The target is a DUF6875 domain-containing protein from Microbacteriaceae.

Target sequence: MAAEMIPTIHEWAISFLTRPHEMLGRAGAVCPFTKPSLDRQMFWAGVDDAHYTTPDQLVGLMEGMADQFIELPGEAGKDAIFKVALVVLPNVTDYALIDRAHASLKDRFVSQGLMIGQFYPGCTVGGLWNPEFKPLDAPLPMLVIRHMVVTDFPFLVGSREWMDIFLRKFAPSIPSPVRAAMVQHLATAA

Starting nanobody, numbered sequentially along the chain: QVQLVESGGGLVQAGGSLRLSCAASERTSYIARMGWFRQAPGKEREFVAAINITDGSTDYADSVKGRFTISRDNNKNTISLQMNSLKPEDTAVYYCAAQSRLLNIPIGLEFDHWGQGTQVTVSS

Modelled complex:
């Protein structure tokens, strides 16, 4: 089981995440961090084949995984943004559990300067640049941990608390294109 | 880093029993599965048994099903292998192994921590 799933995730990352996509709505790779992550040996994955049945069980798992994530090799300076950990959950067949756990974890992860992502077969969450693109549709259900990056602001704007954390972390060094996008977002809000 | 130390090996007559133990270091919270492999002289290392640390589920090689039982001590970072109805073909060095919860891709070895091994000899 696990021996087959890790190659599947690796092939998915190579064939999808590191590549452009016609529906993406912008130039470049679906995830611009995945290839650098693989090249630097900072792409971590694991299979947890326990039978989780509640969101709280997944929350507990991922809080422990966040601690392990911080201790993984490759944490160094500005390249730390390329460290990622994918926790594959093959025996979670009710994907609402993943969505509920993700929602419950996001405040805690953001408060630690981390991001958490949900992926699973048929996930309908739309892409930032084209709502019809489904970048989180993945071959296996999983929860993913990474460091927050400056381009995460669109995922954080819905919370005053998350934006406060984002600005404390990045304000002295927000790149000009990111600042322009932030201004445009604020200028179009009523 | 996880360190694994086996004990309990020895010489036993065919039909007899042995119990192997493996003690893991203080970082078992990073371990998804633990298990046993064995290697007879001149042969490839082969899987014997494994236990999932989270839910206690077990897996066995066909050659040992019904004779060997893997278990985990709830109060210690220790797994055990109870080996009953031993046969001369069970003679091997037995290695404790552990699988980290997170493995670096693409190199992801299923079991990435190994003990030094303990000899089990079954005489006819």
């Amino acid at each position: 089981m696990a021996a087959e799933m890790i190659p599947t995730i690796h092939e998915w990352a190579i064939s999808f995440l590191t590549r452009p996509h016609e529906m993406l709505g912008r130039a470049g790779a679906v995830c611009p961090f995945t290839k650098p992550s693989l090249d630097r040996q900072m792409f971590w994955a694991g299979v947890d084949d326990a039978h989780y049945t509640t969101p709280d069980q997944l929350v507990g798992l991922m809080e422990g995984m966040a601690d392990q994530f911080i201790e993984l090799p490759g944490e160094a300076g500005k390249d730390a943004i390329f460290k990622v950990a994918l926790v594959v959950l093959p025996n979670v067949t009710d994907y609402a559990l993943i969505d509920r756990a993700h929602a419950s974890l996001k405040d805690r992860f953001v408060s630690q300067g981390l991001m958490i992502g949900q992926f699973y077969p048929g996930c309908t969450v739309g892409g930032l640049w084209n709502p019809e693109f489904k970048p989180l549709d993945a071959p296996l259900p999983m929860l993913v941990i990474r460091h927050m990056v400056v381009t995460d602001f669109p995922f954080l704007v819905g919370s005053r608390e998350w934006m406060d954390i984002f600005l404390r972390k990045f304000a002295p060094s927000i790149p000009s294109p990111v600042r322009a996008a932030m201004v445009q977002h604020l200028a179009t809000a009523a | 880093q996880v360190q694994l130390v086996e004990s309990g090996g020895g010489l036993v007559q065919a039909g007899g029993s042995l119990r192997l133990s493996c003690a893991a270091s203080e970082r078992t919270s990073y371990i998804a599965r633990m298990g046993w492999f064995r290697q007879a002289p001149g042969k490839e290392r082969e899987f014997v048994a494994a236990i999932n640390i989270t839910d206690g589920s077990t897996d066995y090689a066909d050659s040992v099903k019904g004779r060997f039982t893997i278990s985990r001590d709830n109060n210690k970072n220790t797994i055990s292998l109870q080996m009953n109805s031993l046969k001369p073909e069970d003679t091997a060095v037995y290695y404790c192994a552990a699988q980290s919860r997170l493995l670096n891709i693409p190199i992801g070895l299923e079991f990435d921590h190994w003990g030094q091994g303990t000899q089990v000899t079954v005489s006819s």

None of these nanobodies has been made or assayed, so every structure and every effect on binding is a prediction.

## Variant 1: Y30D+L102I

In the starting nanobody, the first parent, Y30 of CDR1 lies against target Q68 and E71 and hydrogen-bonds to E71. L102 of CDR3 nestles among target A45, M65, Q68 and A85.

The pair is computed to be unfavorable, and the model cannot place the variant reliably. Aspartate may be repelled by E71, or isoleucine, which branches closer to the backbone, may fit the leucine's site poorly.

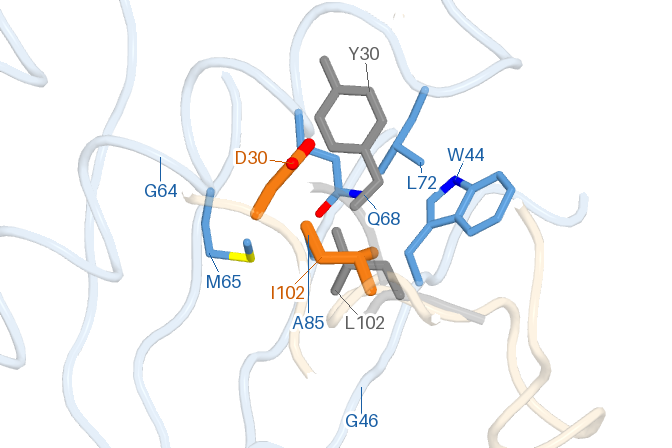
Y30D and L102I near target W44, M65, Q68 and A85, with old side chains in gray, new ones in orange and target residues in blue. The close-ups each come from a single predicted structure, whose polar contacts are dashed; the discussion ignores those that don't recur across predictions.

## Variant 2: T54I+R101N

T54 in CDR2 touches target A50, and R101 in CDR3 rests against M65 on a target helix.

The modelled interface deteriorates, leaving no dependable binding geometry. Asparagine lacks arginine's reach and charge, a plausible cost, though T54I may also contribute.

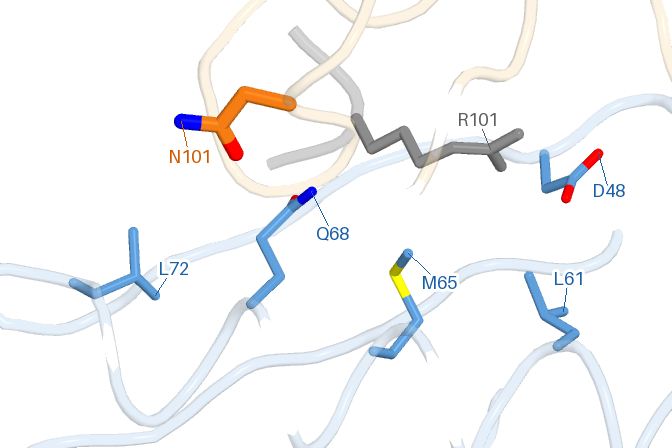
R101N with target D48, L61, M65 and Q68.

## Variant 3: R33K+D55K

R33 in CDR1 only grazes target D49, while D55 in CDR2 contacts target A50.

These mutations are computed to be unfavorable. The variant's position on the target is uncertain, and the modest original contacts do not explain why.

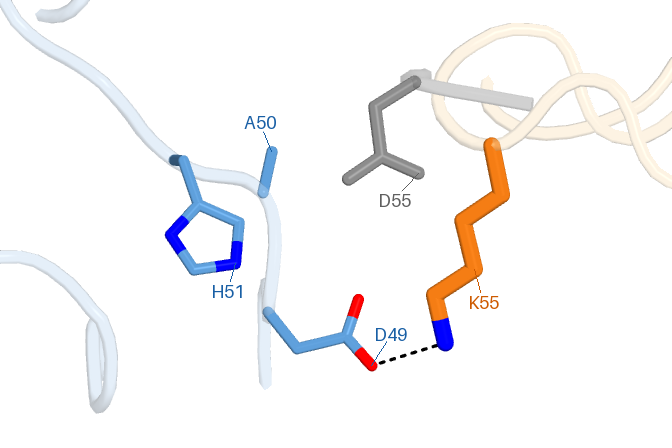
D55K beside target D49, A50 and H51.

## Variant 4: N52W+R101Y+L102M

N52 in CDR2 hydrogen-bonds to target D49. R101 and L102 both touch target M65, with the leucine also reaching A45, Q68 and A85.

Again the modelled interface deteriorates, with no trustworthy placement. The large aromatic rings may be hard to accommodate, but no single mutation can be blamed.

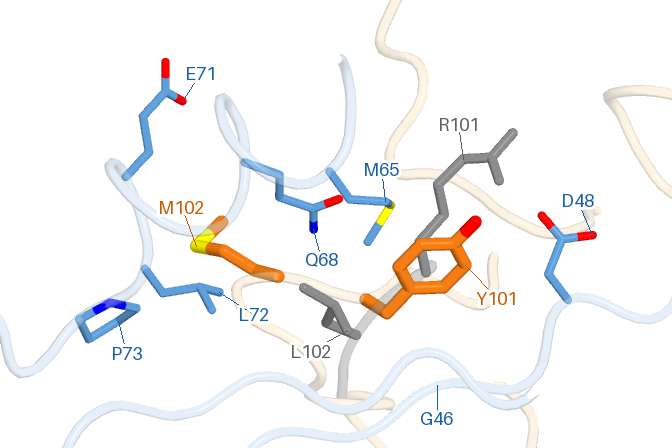
R101Y and L102M near target D48, M65, Q68 and L72, with the variant superimposed on the parent's pose.

## Variant 5: S57R+L103Q

S57 in CDR2 has no lasting contact with the target. L103 in CDR3 forms a backbone-to-backbone hydrogen bond with A45 in a target strand.

The combination is computed to be favorable, and it becomes the parent. R57 forms a salt bridge with target D49, while Q103 preserves the backbone bond, which needs no particular side chain. The new charge pair on this acidic loop is the likelier source of the gain, although it is not tested alone.

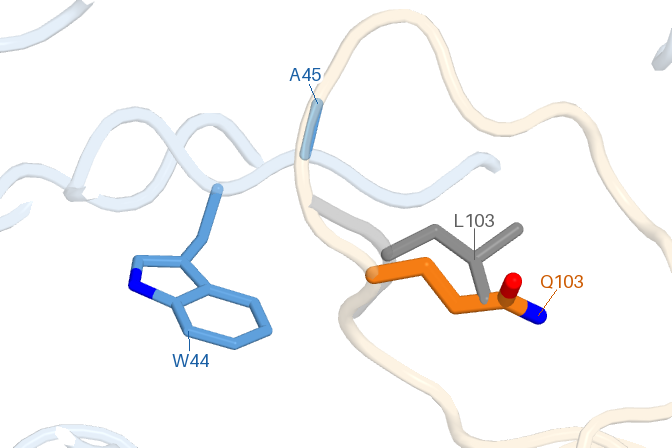
L103Q beside target W44 and A45.

## Variant 6: Q103K+N104G

Q103 holds the backbone bond to target A45. Its neighbor N104 hydrogen-bonds to the backbone of target Q41 and F43 and leans against Q41 and W44.

The modelled interface deteriorates sharply, and no credible pose emerges. Glycine removes the side chain covering W44 and probably loosens the loop where it pairs with the target strand. The lysine's share is unknown.

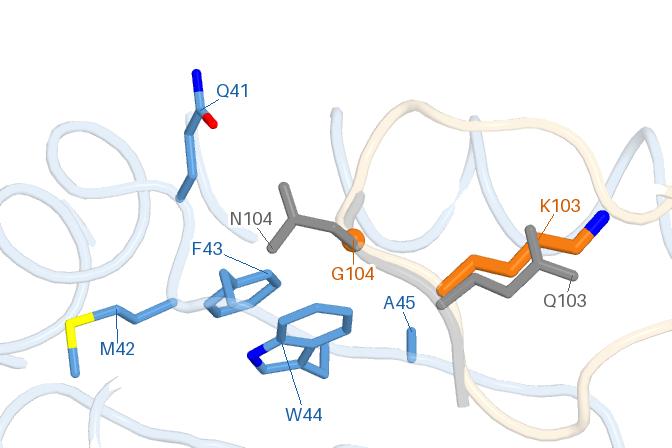
Q103K and N104G along target residues Q41 to A45.

## Variant 7: R57W+R101K

In the parent, R57 pairs with target D49, and R101 forms a salt bridge with target D48 while touching M65.

This variant is computed to be strongly unfavorable. W57 settles against target H51 and K101 still touches M65, but both salt bridges disappear. Hydrogen bonds gained from binder Y30 to E71 and binder N52 to D49 apparently cannot compensate. Lysine's charge alone does not preserve the D48 pairing here, perhaps because arginine's longer, forked end is needed.

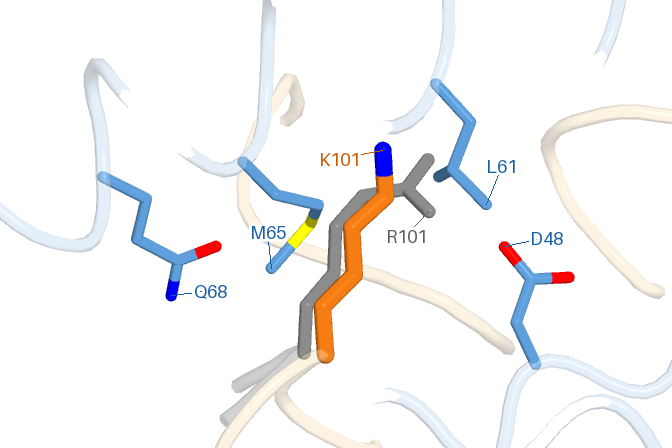
R101K with target D48, L61, M65 and Q68.

## Variant 8: R57T+N104Q

R57 supplies the salt bridge to target D49, and N104 bonds to the backbone at target Q41 and F43.

The modelled interface deteriorates. T57 makes no steady contact, while the longer Q104 stays against Q41 and W44 and keeps the Q41 bond but loses the one to F43. Binder Y30 and N52 gain the same hydrogen bonds as in the previous variant. Both replacements of R57 give up the D49 bridge, which fits the idea that it matters.

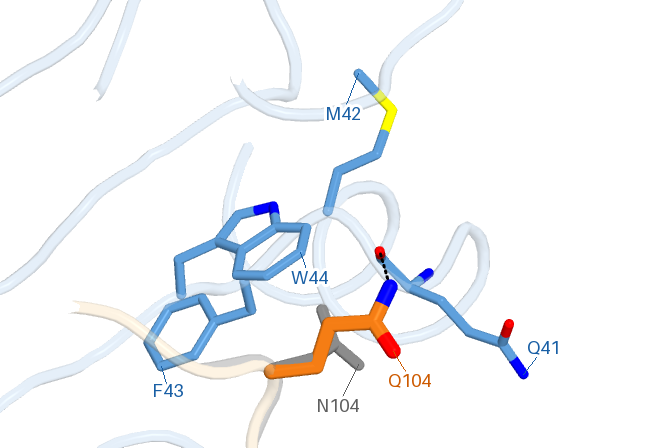
N104Q with target Q41, M42, F43 and W44.

## Variant 9: N104P+E110T

N104 contacts target Q41 and W44 and bonds to the target's backbone. E110, farther along CDR3, has no persistent contact.

Together the mutations are computed to be favorable, and both are carried forward. P104 gives up the hydrogen bonds but lies against W44, and T110 stays clear of the target. Binder L102 now also reaches W44, and binder L109 reaches I6. Proline may hold the loop in a shape suited to hydrophobic packing, while removing a glutamate could also help against an acidic target.

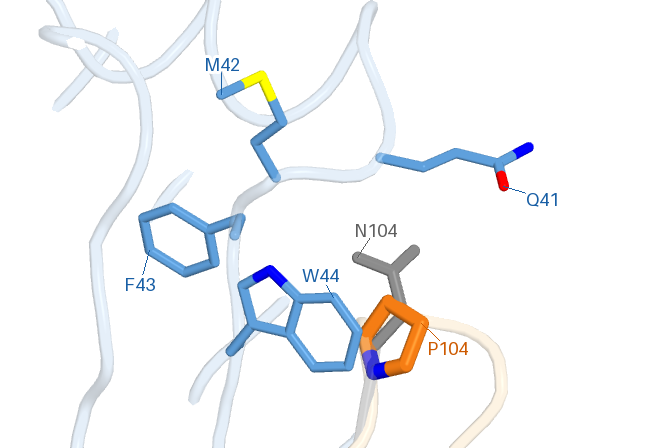
N104P with target Q41, M42, F43 and W44.

## Variant 10: A32D+M34L+G108V

A32 and M34 in CDR1 make no regular contact with the target, and G108 in CDR3 just brushes target I6.

The modelled interface deteriorates markedly. D32 grazes target V47, L34 remains out of contact and V108 meets target A3, while binder Y30 loses its packing against D67 and E71. These contacts hardly explain so large an effect. Position 34 usually points into a nanobody's core, so an indirect shift of the loops is possible.

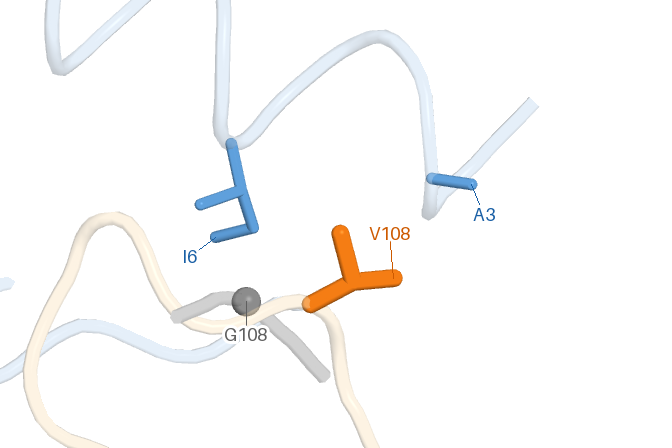
G108V near target A3 and I6.

## Variant 11: R27Y+L102F+L109R

R27 in CDR1 forms a salt bridge with target E71. L102 sits among target W44, A45, M65, Q68 and A85, and L109 covers I6 and V47.

The result is computed to be roughly neutral, so the parent stays. Y27 loses the bridge. F102 leaves Q68 but extends to G46, L72 and V87, and R109 trades I6 for a salt bridge with D49. Binder R101 loses its D48 bridge and hydrogen-bonds to Q68. Gains and losses may cancel, and the site around position 102 seems to have room for a ring.

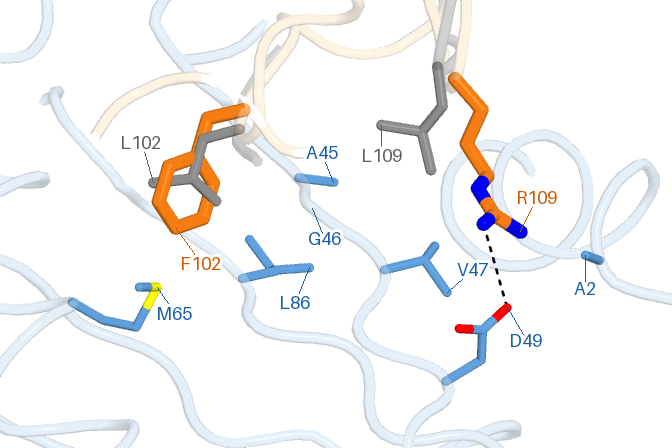
L102F and L109R with target A45, G46, V47, D49 and M65.

## Variant 12: Y30E+R101H

Y30 lies along target D67, Q68 and E71, hydrogen-bonding to E71. R101 bridges to target D48 and touches M65.

The pair is computed to be highly unfavorable. E30 still touches Q68 but puts a negative charge close to E71. H101 keeps M65 without the salt bridge, and binder L102 loses W44. Repulsion on one side and lost attraction on the other probably add up.

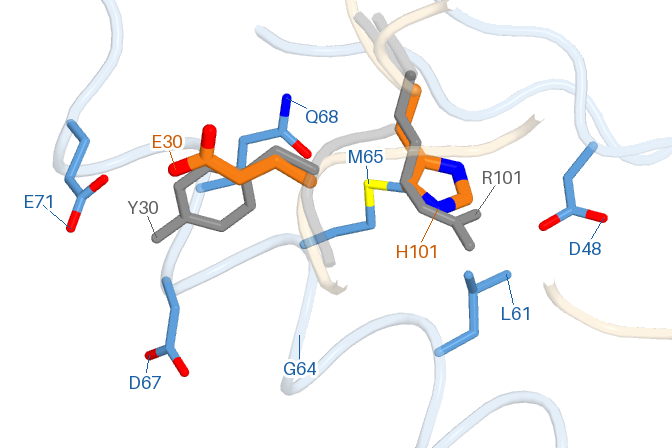
Y30E and R101H with target D48, M65, D67, Q68 and E71.

## Variant 13: Y30S+A32D+P106E

Y30 contacts target D67, Q68 and E71, A32 has no steady partner, and P106 in CDR3 rests on target H10.

The modelled interface improves, making this the new parent. S30 and D32 only skim Q68 and V47, respectively, and E106 keeps the H10 contact. The backbone of binder S29 gains a hydrogen bond to Q68, L102 shifts from Q68 to L72, and R27 loses its bridge to E71.

A small, neutral serine may let CDR1 settle differently without the repulsion expected from aspartate or glutamate at position 30, though credit cannot be assigned. A32D also appeared in variant 10, so its presence alone does not decide the outcome.

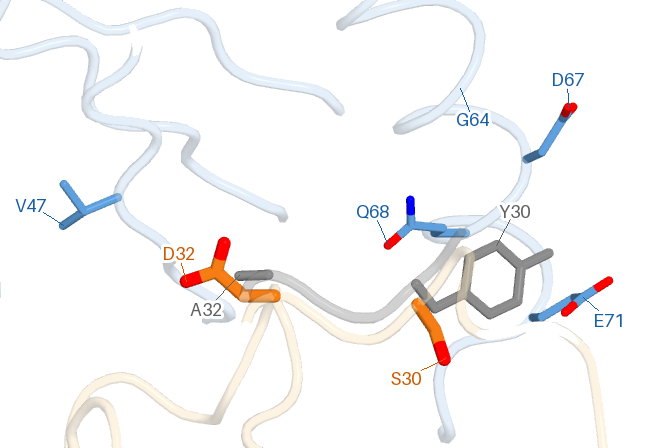
Y30S and A32D with target V47, D67, Q68 and E71.

## Variant 14: R101S+L102Q

R101 pairs with target D48, and L102 fills a hydrophobic site formed by target W44, A45, M65, L72 and A85.

The modelled interface deteriorates severely, and the nanobody cannot be positioned with confidence. Serine cannot form the salt bridge, and glutamine would bring a polar amide into nonpolar surroundings, so both are likely to cost something.

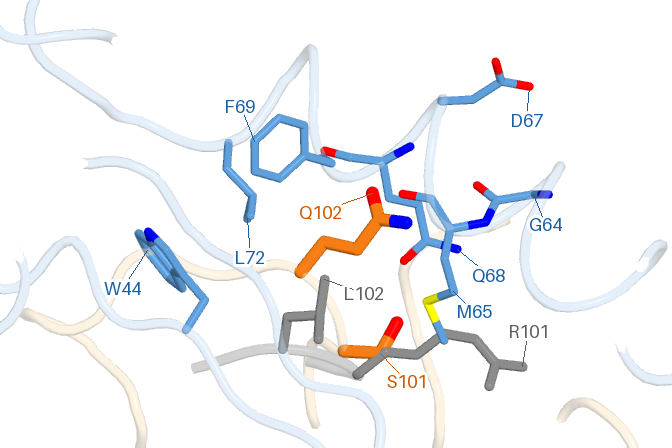
R101S and L102Q near target W44, M65, Q68 and L72, with the variant superimposed on the parent's pose.

## Variant 15: N52K+L109G

N52 has no stable contact in this parent, whereas L109 lies across target I6, G46 and V47.

The modelled interface is about as good as before, and the parent is kept. K52 forms a salt bridge with target D49, G109 has no steady contact, and binder E106 loses H10. The new bridge may offset the lost packing, or the leucine may contribute less than its contacts suggest.

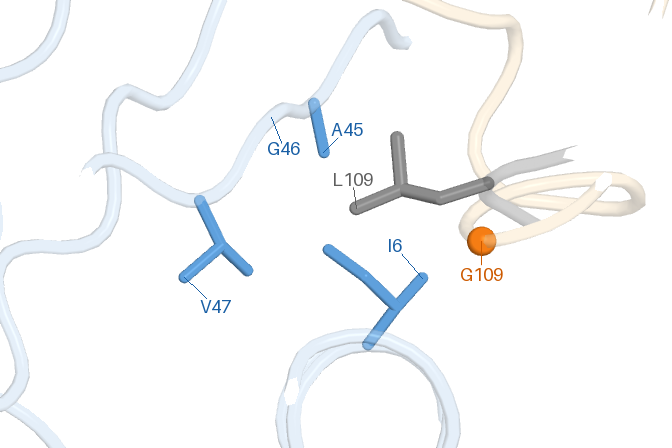
L109G with target I6, A45, G46 and V47.

## Variant 16: T54S+G108V

T54 now makes no consistent contact, and G108 lightly touches target I6.

The change is computed to be unfavorable. Neither new side chain engages the target, but binder L109 loses V47 and picks up A2. Valine may be displacing the neighboring leucine, although an effect of T54S cannot be excluded.

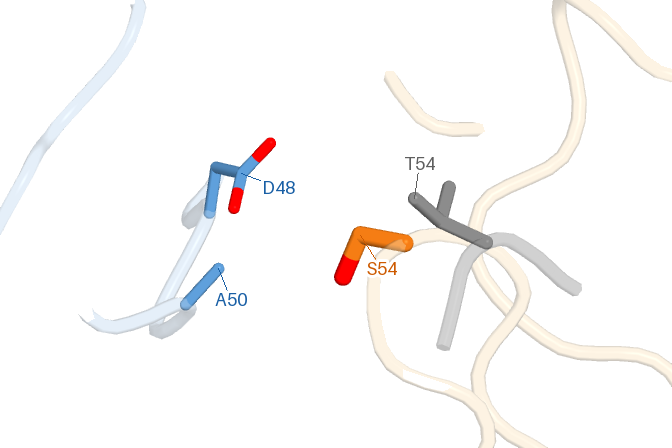
T54S near target D48 and A50.

## Variant 17: G108V+L109G

G108 sits at the edge of target I6, next to L109, which covers I6, G46 and V47.

This swap is computed to be essentially neutral and is not adopted. V108 contacts I6 and A45, while G109 only grazes A3. Binder I105 gains I6, but L102 loses W44 and E106 loses H10. Valine seems to take over some of the leucine's role. Both earlier G108V variants retained L109 and fared worse, suggesting that this stretch accommodates one hydrophobic side chain better than two.

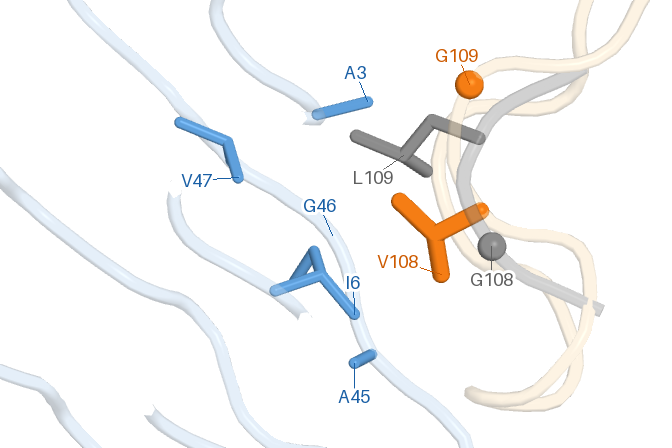
G108V and L109G with target A3, I6, A45, G46 and V47.

## Variant 18: P104W+I105Y

P104 rests on target W44. I105 fits between target I9 and H10 on a helix and F43 and A45 on a strand, and its backbone hydrogen-bonds to that of F43.

The modelled interface deteriorates greatly, with no reliable pose. The bulky aromatics probably crowd this region and disturb the backbone pairing, though either could be responsible.

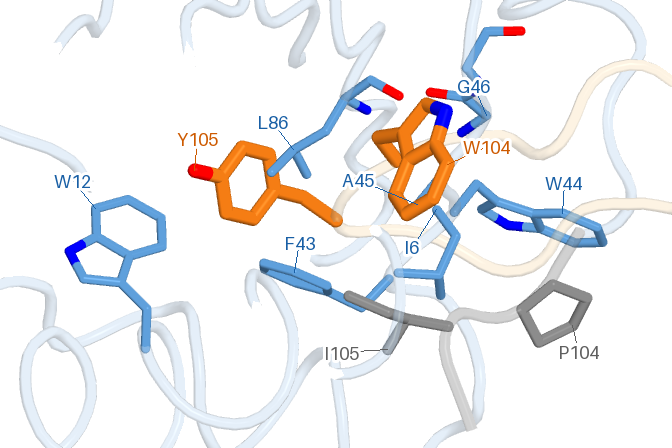
P104W and I105Y near target I6, F43, W44 and A45, with the variant superimposed on the parent's pose.

## What the target wants

The best design is variant 13, which carries Y30S+A32D+S57R+L103Q+N104P+P106E+E110T. It is computed to be far more favorable than the start, with moderate confidence in the modelled interface.

Final sequence: QVQLVESGGGLVQAGGSLRLSCAASERTSSIDRMGWFRQAPGKEREFVAAINITDGRTDYADSVKGRFTISRDNNKNTISLQMNSLKPEDTAVYYCAAQSRLQPIEIGLTFDHWGQGTQVTVSS

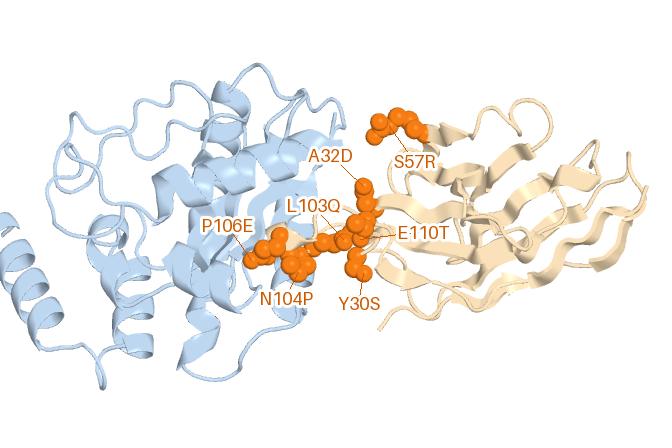
The final complex, with the target in pale blue, the binder in pale orange and side chains that differ from the start as orange spheres.

The predictions favor a CDR3 that runs along the target's F43 to A45 strand, making backbone hydrogen bonds from positions 103 and 105. Hydrophobic side chains flank this pairing. Position 102 suits leucine, or possibly phenylalanine, against target W44, A45, M65, L72 and A85. Proline suits 104 over W44, and isoleucine suits 105 between the strand and target I9 and H10. L109 covers target I6 and V47 but appears replaceable when other contacts compensate.

At the target's acidic loop, the predictions favor arginine at binder positions 101 and 57, paired with D48 and D49, respectively. Every variant replacing either arginine fares worse, though always alongside other mutations. In CDR1, a small neutral residue at 30 is compatible with a backbone bond from S29 to target Q68.

The predictions argue against negative charge at binder position 30 near target E71, a polar residue at 102, glycine at 104, large aromatics at 104 and 105 together, and valine at 108 beside L109. Since every variant combines mutations, these preferences are inferences about individual positions.